Side-chain changes in a nanobody against a Nostocaceae DUF2811 protein

The target is a DUF2811 domain-containing protein from Nostocaceae: MNSTQNIFTTLPETLHQSLNTYLEKHPDWDEHRLITAAISLFLLQNADGDRGVSQVYLETLFRCG

The starting nanobody, numbered sequentially rather than by an antibody scheme: QVKLEESGGGLVQAGGSLRLSCAASGRSFDGNIMGWFRQTPGKERELVAAIFTFLGILHYADSVKGRFTISRDNAKSTVYLQMNSLKPEDTAVYYCAANDFEELTQYWGPGTQVTVSS

Structure prediction before any mutation:
């Protein structure tokens, strides 16, 4: 249904620790959902990728099937 | 807690118009994102339109672009969906939704039925 692309990167240790702490407290979130939302928001705030990015962000936040 | 309630649904003939309203109550909140989703039996809920208050951006699904207009009143506690040139395929339960960006908490209304007869 939705196409996806894999990316590989590393995170600074303190950021990775904070991410894991957040996910432990919020079981309705996972790493994929959180990273997708964060990148979408960053791109929306900087005016890149308006339409496709806003659809991804809304579907990620509202978890529509 | 924030409560959302939709109104304005009903039966209308194809080509007609309806205006949906969504009122937020419980506490004053300037919702970061408010919008409309719709669902037909046996299908997943789909995005229709949304307004990003903090960015001043409007978003429309392709299937409704040019026919539907989302807006928000000056008090920022009510969002509207003006639906023009309605088609039978627009028949669905329409849900108001809001997200509090700081808490990532989503709120949903109970839904209002829109039926478009051919």
């Amino acid at each position: 249904m939705n196409s996806t692309q894999n990316i590989f990167t590393t995170l600074p240790e303190t950021l990775h620790q904070s991410l894991n702490t957040y996910l432990e407290k919020h079981p309705d979130w996972d790493e994929h959902r959180l990273i997708t939302a964060a990148i979408s928001l960053f791109l929306l705030q900087n005016a890149d990728g308006d339409r496709g990015v806003s659809q991804v962000y809304l579907e990620t936040l509202f978890r529509c099937g | 807690q924030v409560k959302l309630e939709e109104s304005g649904g009903g039966l209308v003939q194809a080509g007609g118009s309806l205006r949906l309203s969504c009122a937020a109550s419980g506490r004053s909140f300037d919702g970061n994102i408010m919008g409309w989703f719709r669902q037909t039996p046996g299908k997943e809920r789909e995005l229709v339109a949304a307004i990003f208050t903090f960015l001043g951006i409007l978003h429309y699904a392709d299937s409704v672009k040019g026919r539907f207009t989302i807006s928000r009143d000056n008090a920022k506690s009510t969002v509207y969906l003006q639906m023009n040139s309605l088609k039978p395929e627009d028949t669905a339960v329409y849900y108001c939704a809001a997200n509090d960006f700081e808490e990532l908490t989503q709120y949903w209304g109970p839904g209002t039925q829109v039926t478009v007869s051919s």

Every structure and binding outcome below is a computed prediction, not a measurement.

The first mutant is F52M, and the calculations indicate that it favors complex formation relative to the starting design. In the binder's CDR2, Phe52 lies against the target's Leu44, Ser54, Tyr57 and Leu58, while Met52 reaches only Tyr57 and Leu58. A smaller footprint does not explain the gain, though a flexible hydrophobic chain may settle against those two residues more comfortably than a rigid ring. This mutant becomes the reference, the design on which further changes are made and judged.

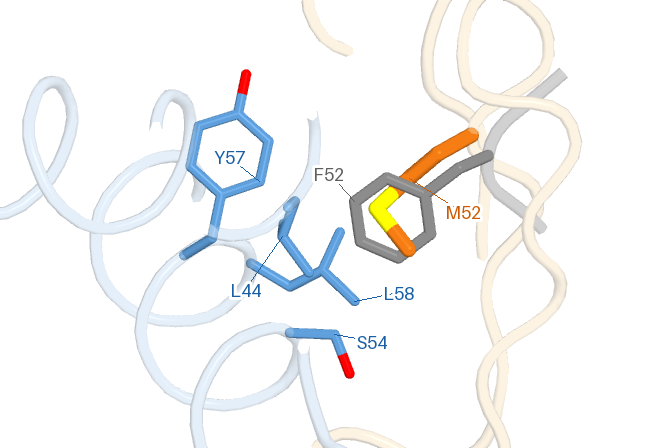
F52M beside the target's Leu44, Ser54, Tyr57 and Leu58, with the old side chain in gray, the new one in orange and target residues in blue. Each close-up shows one of several predicted models, with close polar atoms joined by dashes; only those that persist from model to model count as bonds in the text.

With F54Y, predicted affinity holds. Phe54, also in CDR2, rests on the target's Leu41, whereas Tyr54 finds no consistent partner. The added hydroxyl may suit solvent better than a leucine surface, but losing the contact costs nothing evident, so it is probably peripheral. The reference keeps Phe54.

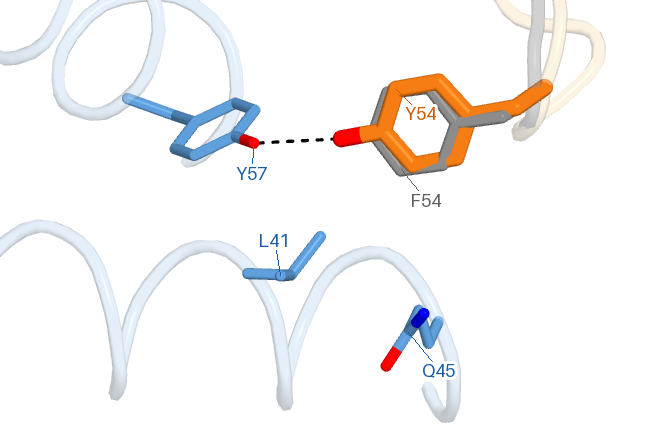
F54Y with the target's Leu41, Gln45 and Tyr57.

Modelled binding by N99F/L104K surpasses that of the reference. Both positions are in CDR3. Asn99 puts a polar amide against the target's hydrophobic Leu61 and Phe62, and Phe99 meets the same pair with a large nonpolar ring, which is a more natural match. Lys104 keeps the contact that Leu104 makes with the target's Trp29 and adds a backbone hydrogen bond to it. Either change could be responsible, and both go into the reference.

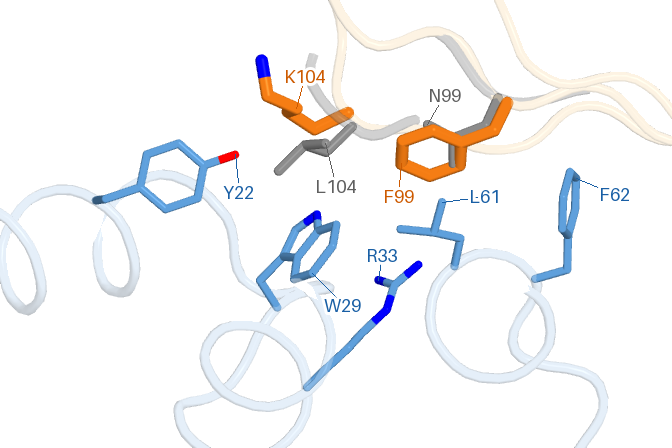
N99F/L104K with the target's Tyr22, Trp29, Arg33, Leu61 and Phe62.

When I33V/T105S is introduced, predicted binding holds steady. In CDR1, Ile33 touches the target's Tyr57 and Phe62, and the shorter Val33 touches Leu61 and Phe62, trading one hydrophobic neighbor for another. Neither threonine nor serine at CDR3 position 105 engages the target. Elsewhere, the binder's Phe54 reaches the target's Tyr57 and its Gln106 hydrogen-bonds to the backbone of Arg63, with no net benefit. Neither change is kept.

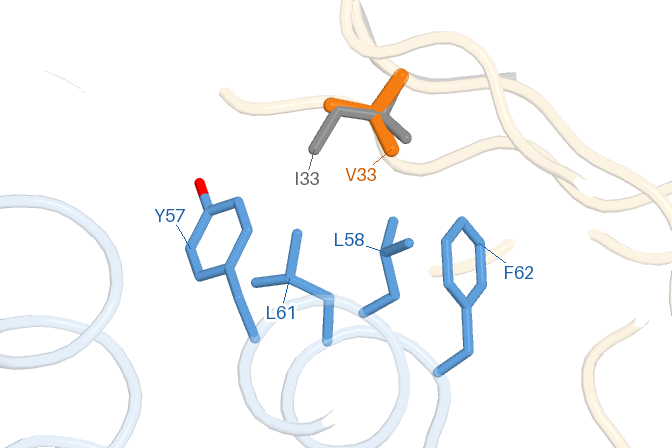
I33V with the target's Tyr57, Leu58, Leu61 and Phe62.

The calculations indicate that L55M/Q106W disfavors complex formation. Leu55 in CDR2 covers the target's Leu41, Leu44 and Gln45, and Met55 keeps these and adds Tyr57. In CDR3, Gln106 touches the target's Phe62, while Trp106 touches both Phe62 and Arg63. Both new side chains reach further, so the contacts do not explain the loss. A bulky indole may be awkward here, or methionine may fit less snugly than leucine. The reference stays as it is.

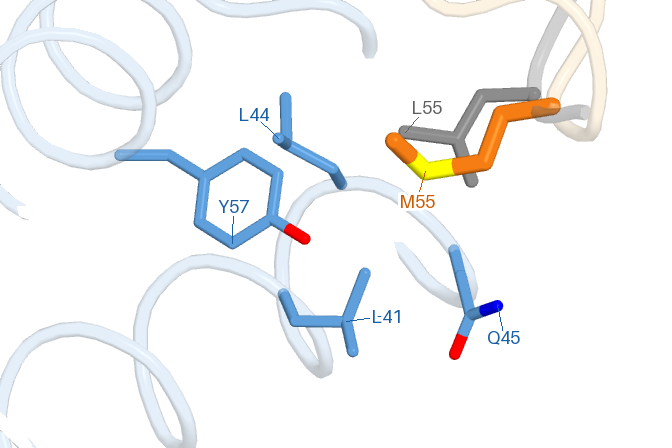
L55M with the target's Leu41, Leu44, Gln45 and Tyr57.

As a result of L58I/F101Q, predicted affinity increases. The binder's position 58, in CDR2, makes no lasting target contact as either leucine or isoleucine. In CDR3, Phe101 only grazes the target's Tyr57 and Leu61, and Gln101 stays clear of them. The binder's Ile33 also loses its contact with Tyr57. Nothing here accounts directly for the gain, although replacing a poorly buried ring with a polar group, or shifting a loop's preferred shape, could help. Both changes are carried forward.

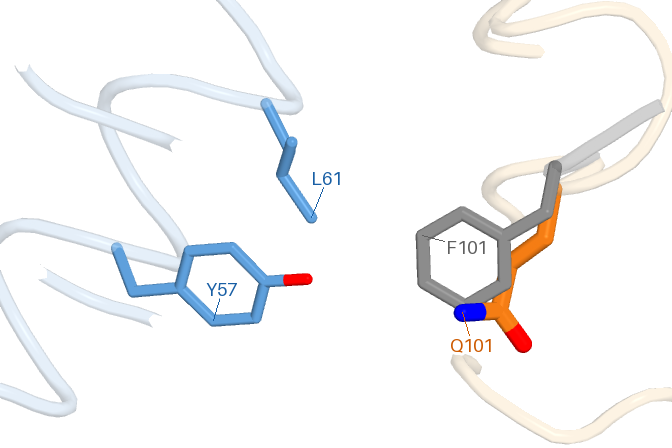
F101Q with the target's Tyr57 and Leu61.

Computed binding by F54R/L55T trails that of the reference. Arg54 gives up the contact that Phe54 has with the target's Leu41. Thr55, smaller and more polar than leucine, retains the target's Leu44 but lets go of Leu41 and Gln45. The binder's His59 gains a contact with the target's Ser54, which does not make up the difference. Since F54Y loses its Leu41 contact harmlessly, I suspect the thinner cover at 55, though the new charge at 54 could also matter. Both changes are dropped.

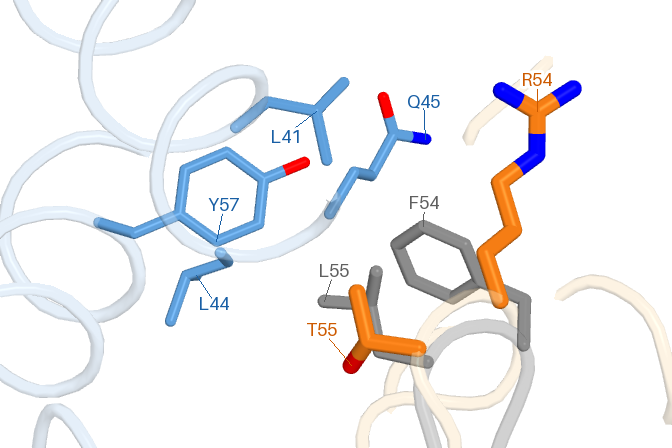
F54R/L55T with the target's Leu41, Leu44, Gln45 and Tyr57.

When F54V/Q106K goes into the reference, binding is predicted to stay about level. Val54 does not reach the target's Leu41, another sign that the ring at 54 is dispensable. Lys106 lies along the target's Phe62 and Arg63 just as Gln106 now does. Both side chains have a stretch of methylene groups that could supply this contact, and the added positive charge near an arginine brings no obvious penalty. The reference is unchanged.

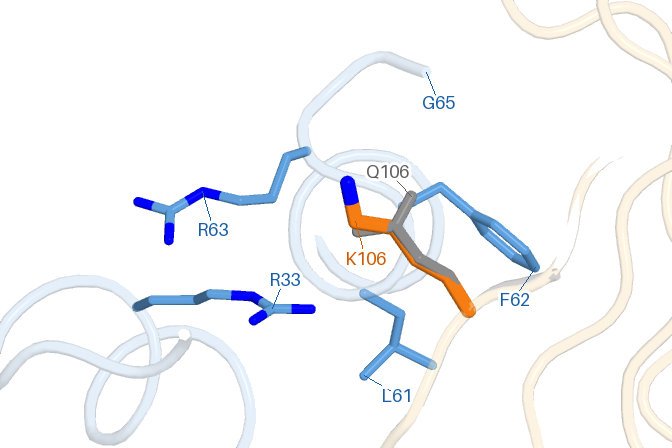
Q106K with the target's Arg33, Leu61, Phe62, Arg63 and Gly65.

According to the calculations, S28T/A97G favors complex formation. Position 28 in CDR1 is away from the target with either side chain. At the base of CDR3, the methyl group of Ala97 presses against the target's Phe62, while Gly97 hardly meets it. Removing that methyl may give the target's ring more room or let the loop relax, but this is an inference, and an indirect effect of Thr28 cannot be excluded. The pair joins the reference.

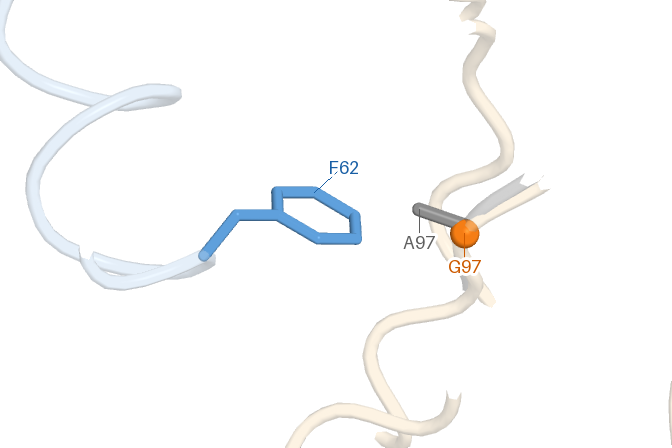
A97G with the target's Phe62.

With M52A/F99N, predicted affinity falls sharply. Ala52 is too short to reach the target's Tyr57 and Leu58, which Met52 covers. Phe99 in the current reference spans the target's Trp29, Leu61 and Phe62; Asn99 keeps the latter two and hydrogen-bonds to the Leu61 backbone, but loses Trp29. The binder's Leu47 and Phe54 also part from the target's Gln55 and Leu41, respectively, while its Leu55 picks up Tyr57. Stripping hydrophobic bulk from two sites probably costs much more than one hydrogen bond returns. The mutant is set aside.

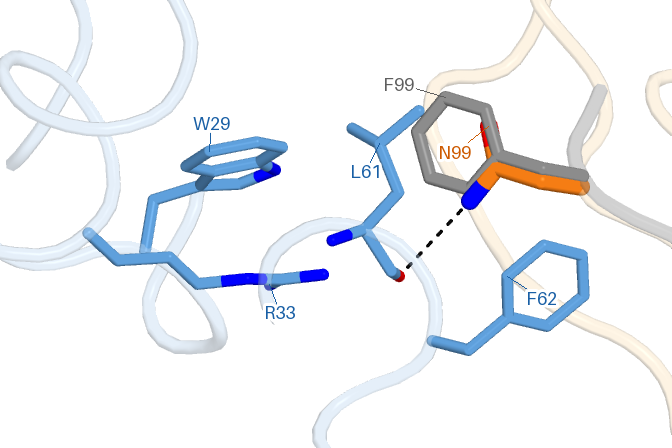
F99N with the target's Trp29, Arg33, Leu61 and Phe62.

Modelled binding by N32D resembles that of the reference. This CDR1 position has no persistent target contact as either the amide or the acid, so the new negative charge apparently has nothing nearby to attract or repel. Asn32 stays.

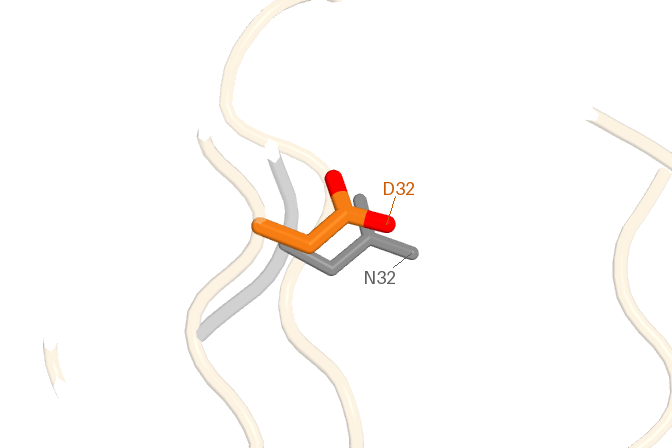
N32D, with no target residue close enough to be drawn.

When E102A is introduced, predicted binding is essentially unchanged. Although it belongs to CDR3, Glu102 does not engage the target, and neither does Ala102. As with N32D, altering a charge outside the contact surface seems to matter little. The reference retains Glu102.

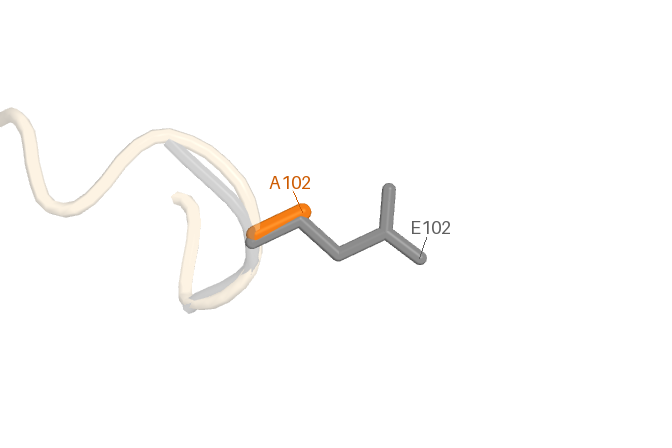
E102A, which has no target residue near enough to show.

The calculations show F54Y/F99A working against complex formation. Tyr54 again leaves the target's Leu41, and Ala99 touches only Phe62, giving up Trp29 and Leu61. The binder's Gln106 shifts from the target's Arg63 to Leu61, and its Leu47 loses Gln55. Because F54Y alone is neutral in an earlier reference, the missing ring at 99 is the likely cause: a methyl group cannot bridge three hydrophobic residues. Neither change is adopted.

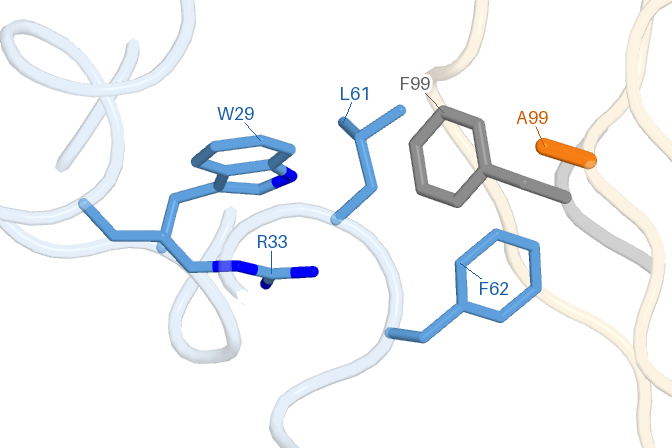
F99A with the target's Trp29, Arg33, Leu61 and Phe62.

As a result of L55K/F99L, predicted affinity decreases steeply. Lys55 touches the target's Gln45 and hydrogen-bonds to its backbone, but abandons Leu41 and Leu44, a greasy surface poorly suited to a charged group. Leu99 holds only the target's Leu61. The binder's Lys104 loses its backbone hydrogen bond to Trp29, and its Leu47 loses Gln55. New contacts from the binder's Ile33 to Tyr57, and from its Phe54 to Leu44 and Gln45, do not compensate. Both hydrophobic patches appear to suffer, and the reference stands.

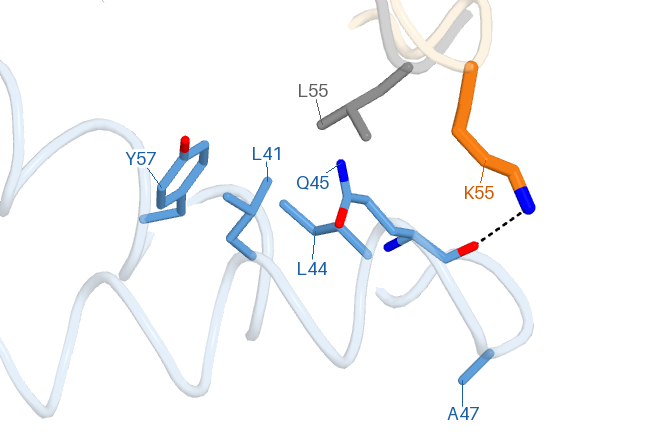
L55K with the target's Leu41, Leu44, Gln45, Ala47 and Tyr57.

Binding by F99V/Q106G is predicted to fall short of the reference. Val99 keeps the target's Leu61 and Phe62 but misses Trp29. Gly106 exchanges the glutamine's contacts with Phe62 and Arg63 for a hydrogen bond between its own backbone and that of the target's Leu61. CDR3 seems to rearrange: Lys104 leaves the target's Trp29, Glu103 makes a backbone hydrogen bond to it instead, and Thr105 bonds to the target's Arg33 and Leu61 backbone. These polar contacts apparently cannot replace the lost packing, so the mutant is discarded.

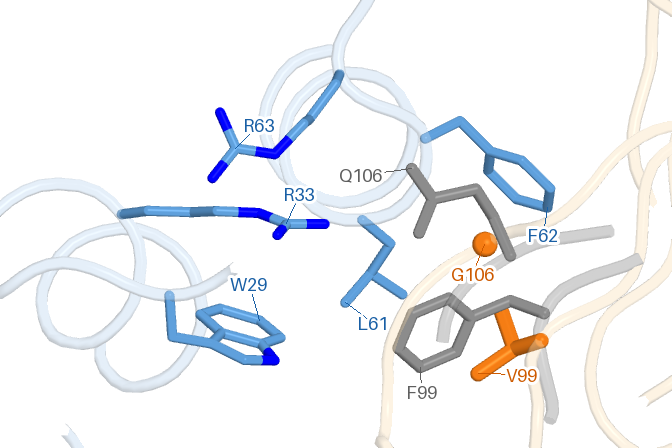
F99V/Q106G with the target's Trp29, Arg33, Leu61, Phe62 and Arg63.

When K104M/Q106P is introduced, computed binding holds steady. Met104 reproduces both the side-chain contact and the backbone hydrogen bond that Lys104 makes with the target's Trp29, suggesting that the lysine's charge is unnecessary. Pro106 keeps the target's Phe62 and loses Arg63. The binder's Phe99 also slips off Trp29 without evident cost, so that contact alone is unlikely to explain the preference for phenylalanine. The reference keeps Lys104 and Gln106.

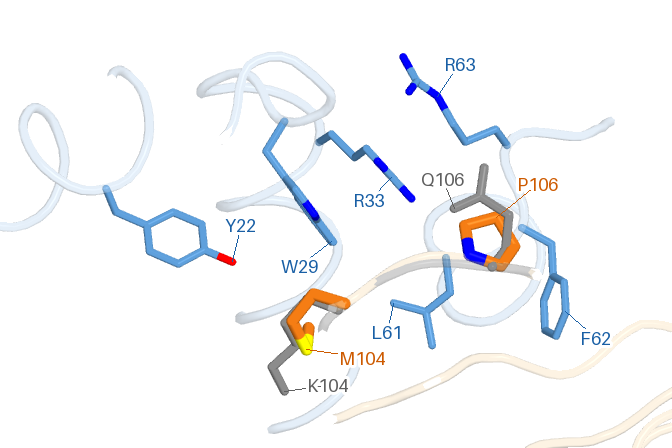
K104M/Q106P with the target's Tyr22, Trp29, Arg33, Leu61, Phe62 and Arg63.

The calculations indicate that G97F/F99L strongly disfavors complex formation. Phe97 puts a ring against the target's Phe62 where glycine leaves space, and Leu99 touches only Phe62, losing Trp29 and Leu61. The binder's Lys104 comes away from Trp29 entirely, and its Gln106 trades the Arg63 contact for a hydrogen bond to the Leu61 backbone. The binder's Ile33 gains the target's Leu58. Crowding at 97 may displace the loop, but F99L also appears in another mutant with a steep predicted loss, so Phe97 cannot take the blame alone. Neither change is kept.

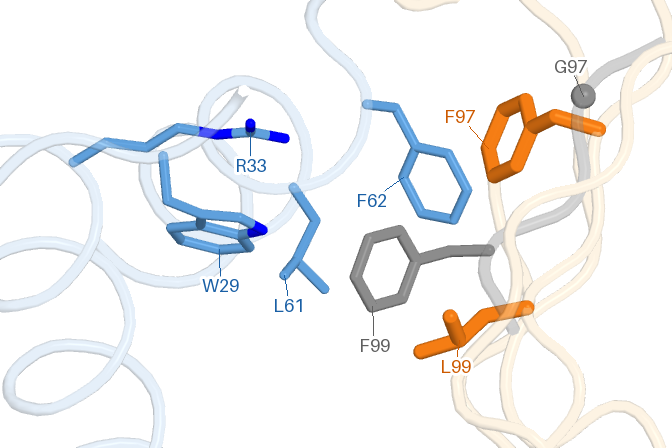
G97F/F99L with the target's Trp29, Arg33, Leu61 and Phe62.

The best design overall carries S28T/F52M/L58I/A97G/N99F/F101Q/L104K. It is predicted to bind far better than the starting nanobody, and its interface is modelled with confidence.

Its sequence is: QVKLEESGGGLVQAGGSLRLSCAASGRTFDGNIMGWFRQTPGKERELVAAIMTFLGIIHYADSVKGRFTISRDNAKSTVYLQMNSLKPEDTAVYYCGAFDQEEKTQYWGPGTQVTVSS

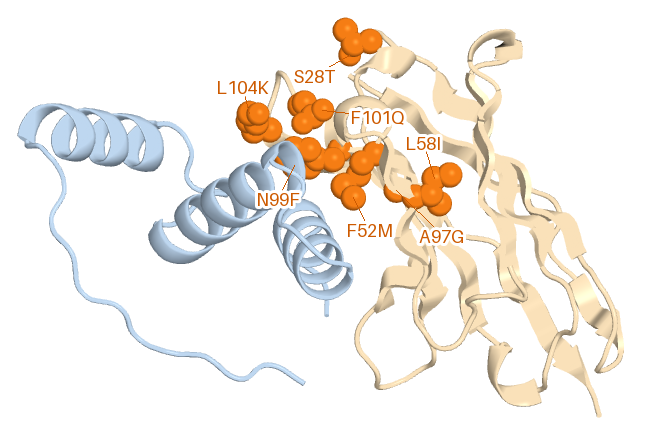
The whole final complex, with the target in pale blue, the binder in pale orange and side chains that differ from the start as orange spheres.

Taken together, the predictions favor a binder that covers the target's hydrophobic helical surface with well-fitted nonpolar side chains. At the target's Leu61 and Phe62, they favor phenylalanine at binder position 99. Every mutant replacing it, whether with asparagine, alanine, leucine or valine, does worse, though each also carries a second change. The binder's Ile33, Phe37, Gln106 and Trp108 also surround the target's Phe62, and a small residue at 97 seems to suit that crowded spot. Beside the target's Trp29, lysine or methionine at 104 supplies a long side chain while the backbone makes a hydrogen bond.

In CDR2, the models favor methionine at 52 against the target's Tyr57 and Leu58, the only gain traced to a single change, and leucine at 55 over Leu41, Leu44 and Gln45. The binder's Leu47 and Ala50 add cover on the target's Leu58, and its Ile57 meets Leu44. Polar links run from the binder's His59 to the target's Ser54, and from its Tyr60 backbone and Asp62 to Arg51, with the binder's Lys65 placing a like charge nearby. None of these supporting residues is varied, so their importance is untested.

Binder positions 32, 54, 102 and 105 look tolerant of the modest or outward-facing substitutions tried, and 106 accepts lysine or proline. The predictions argue against shrinking 99, cutting 52 down to alanine, putting a polar or charged residue at 55, and probably adding a large ring at 97 or 106. In these models, extra hydrogen bonds do not rescue a design that has lost its hydrophobic fit.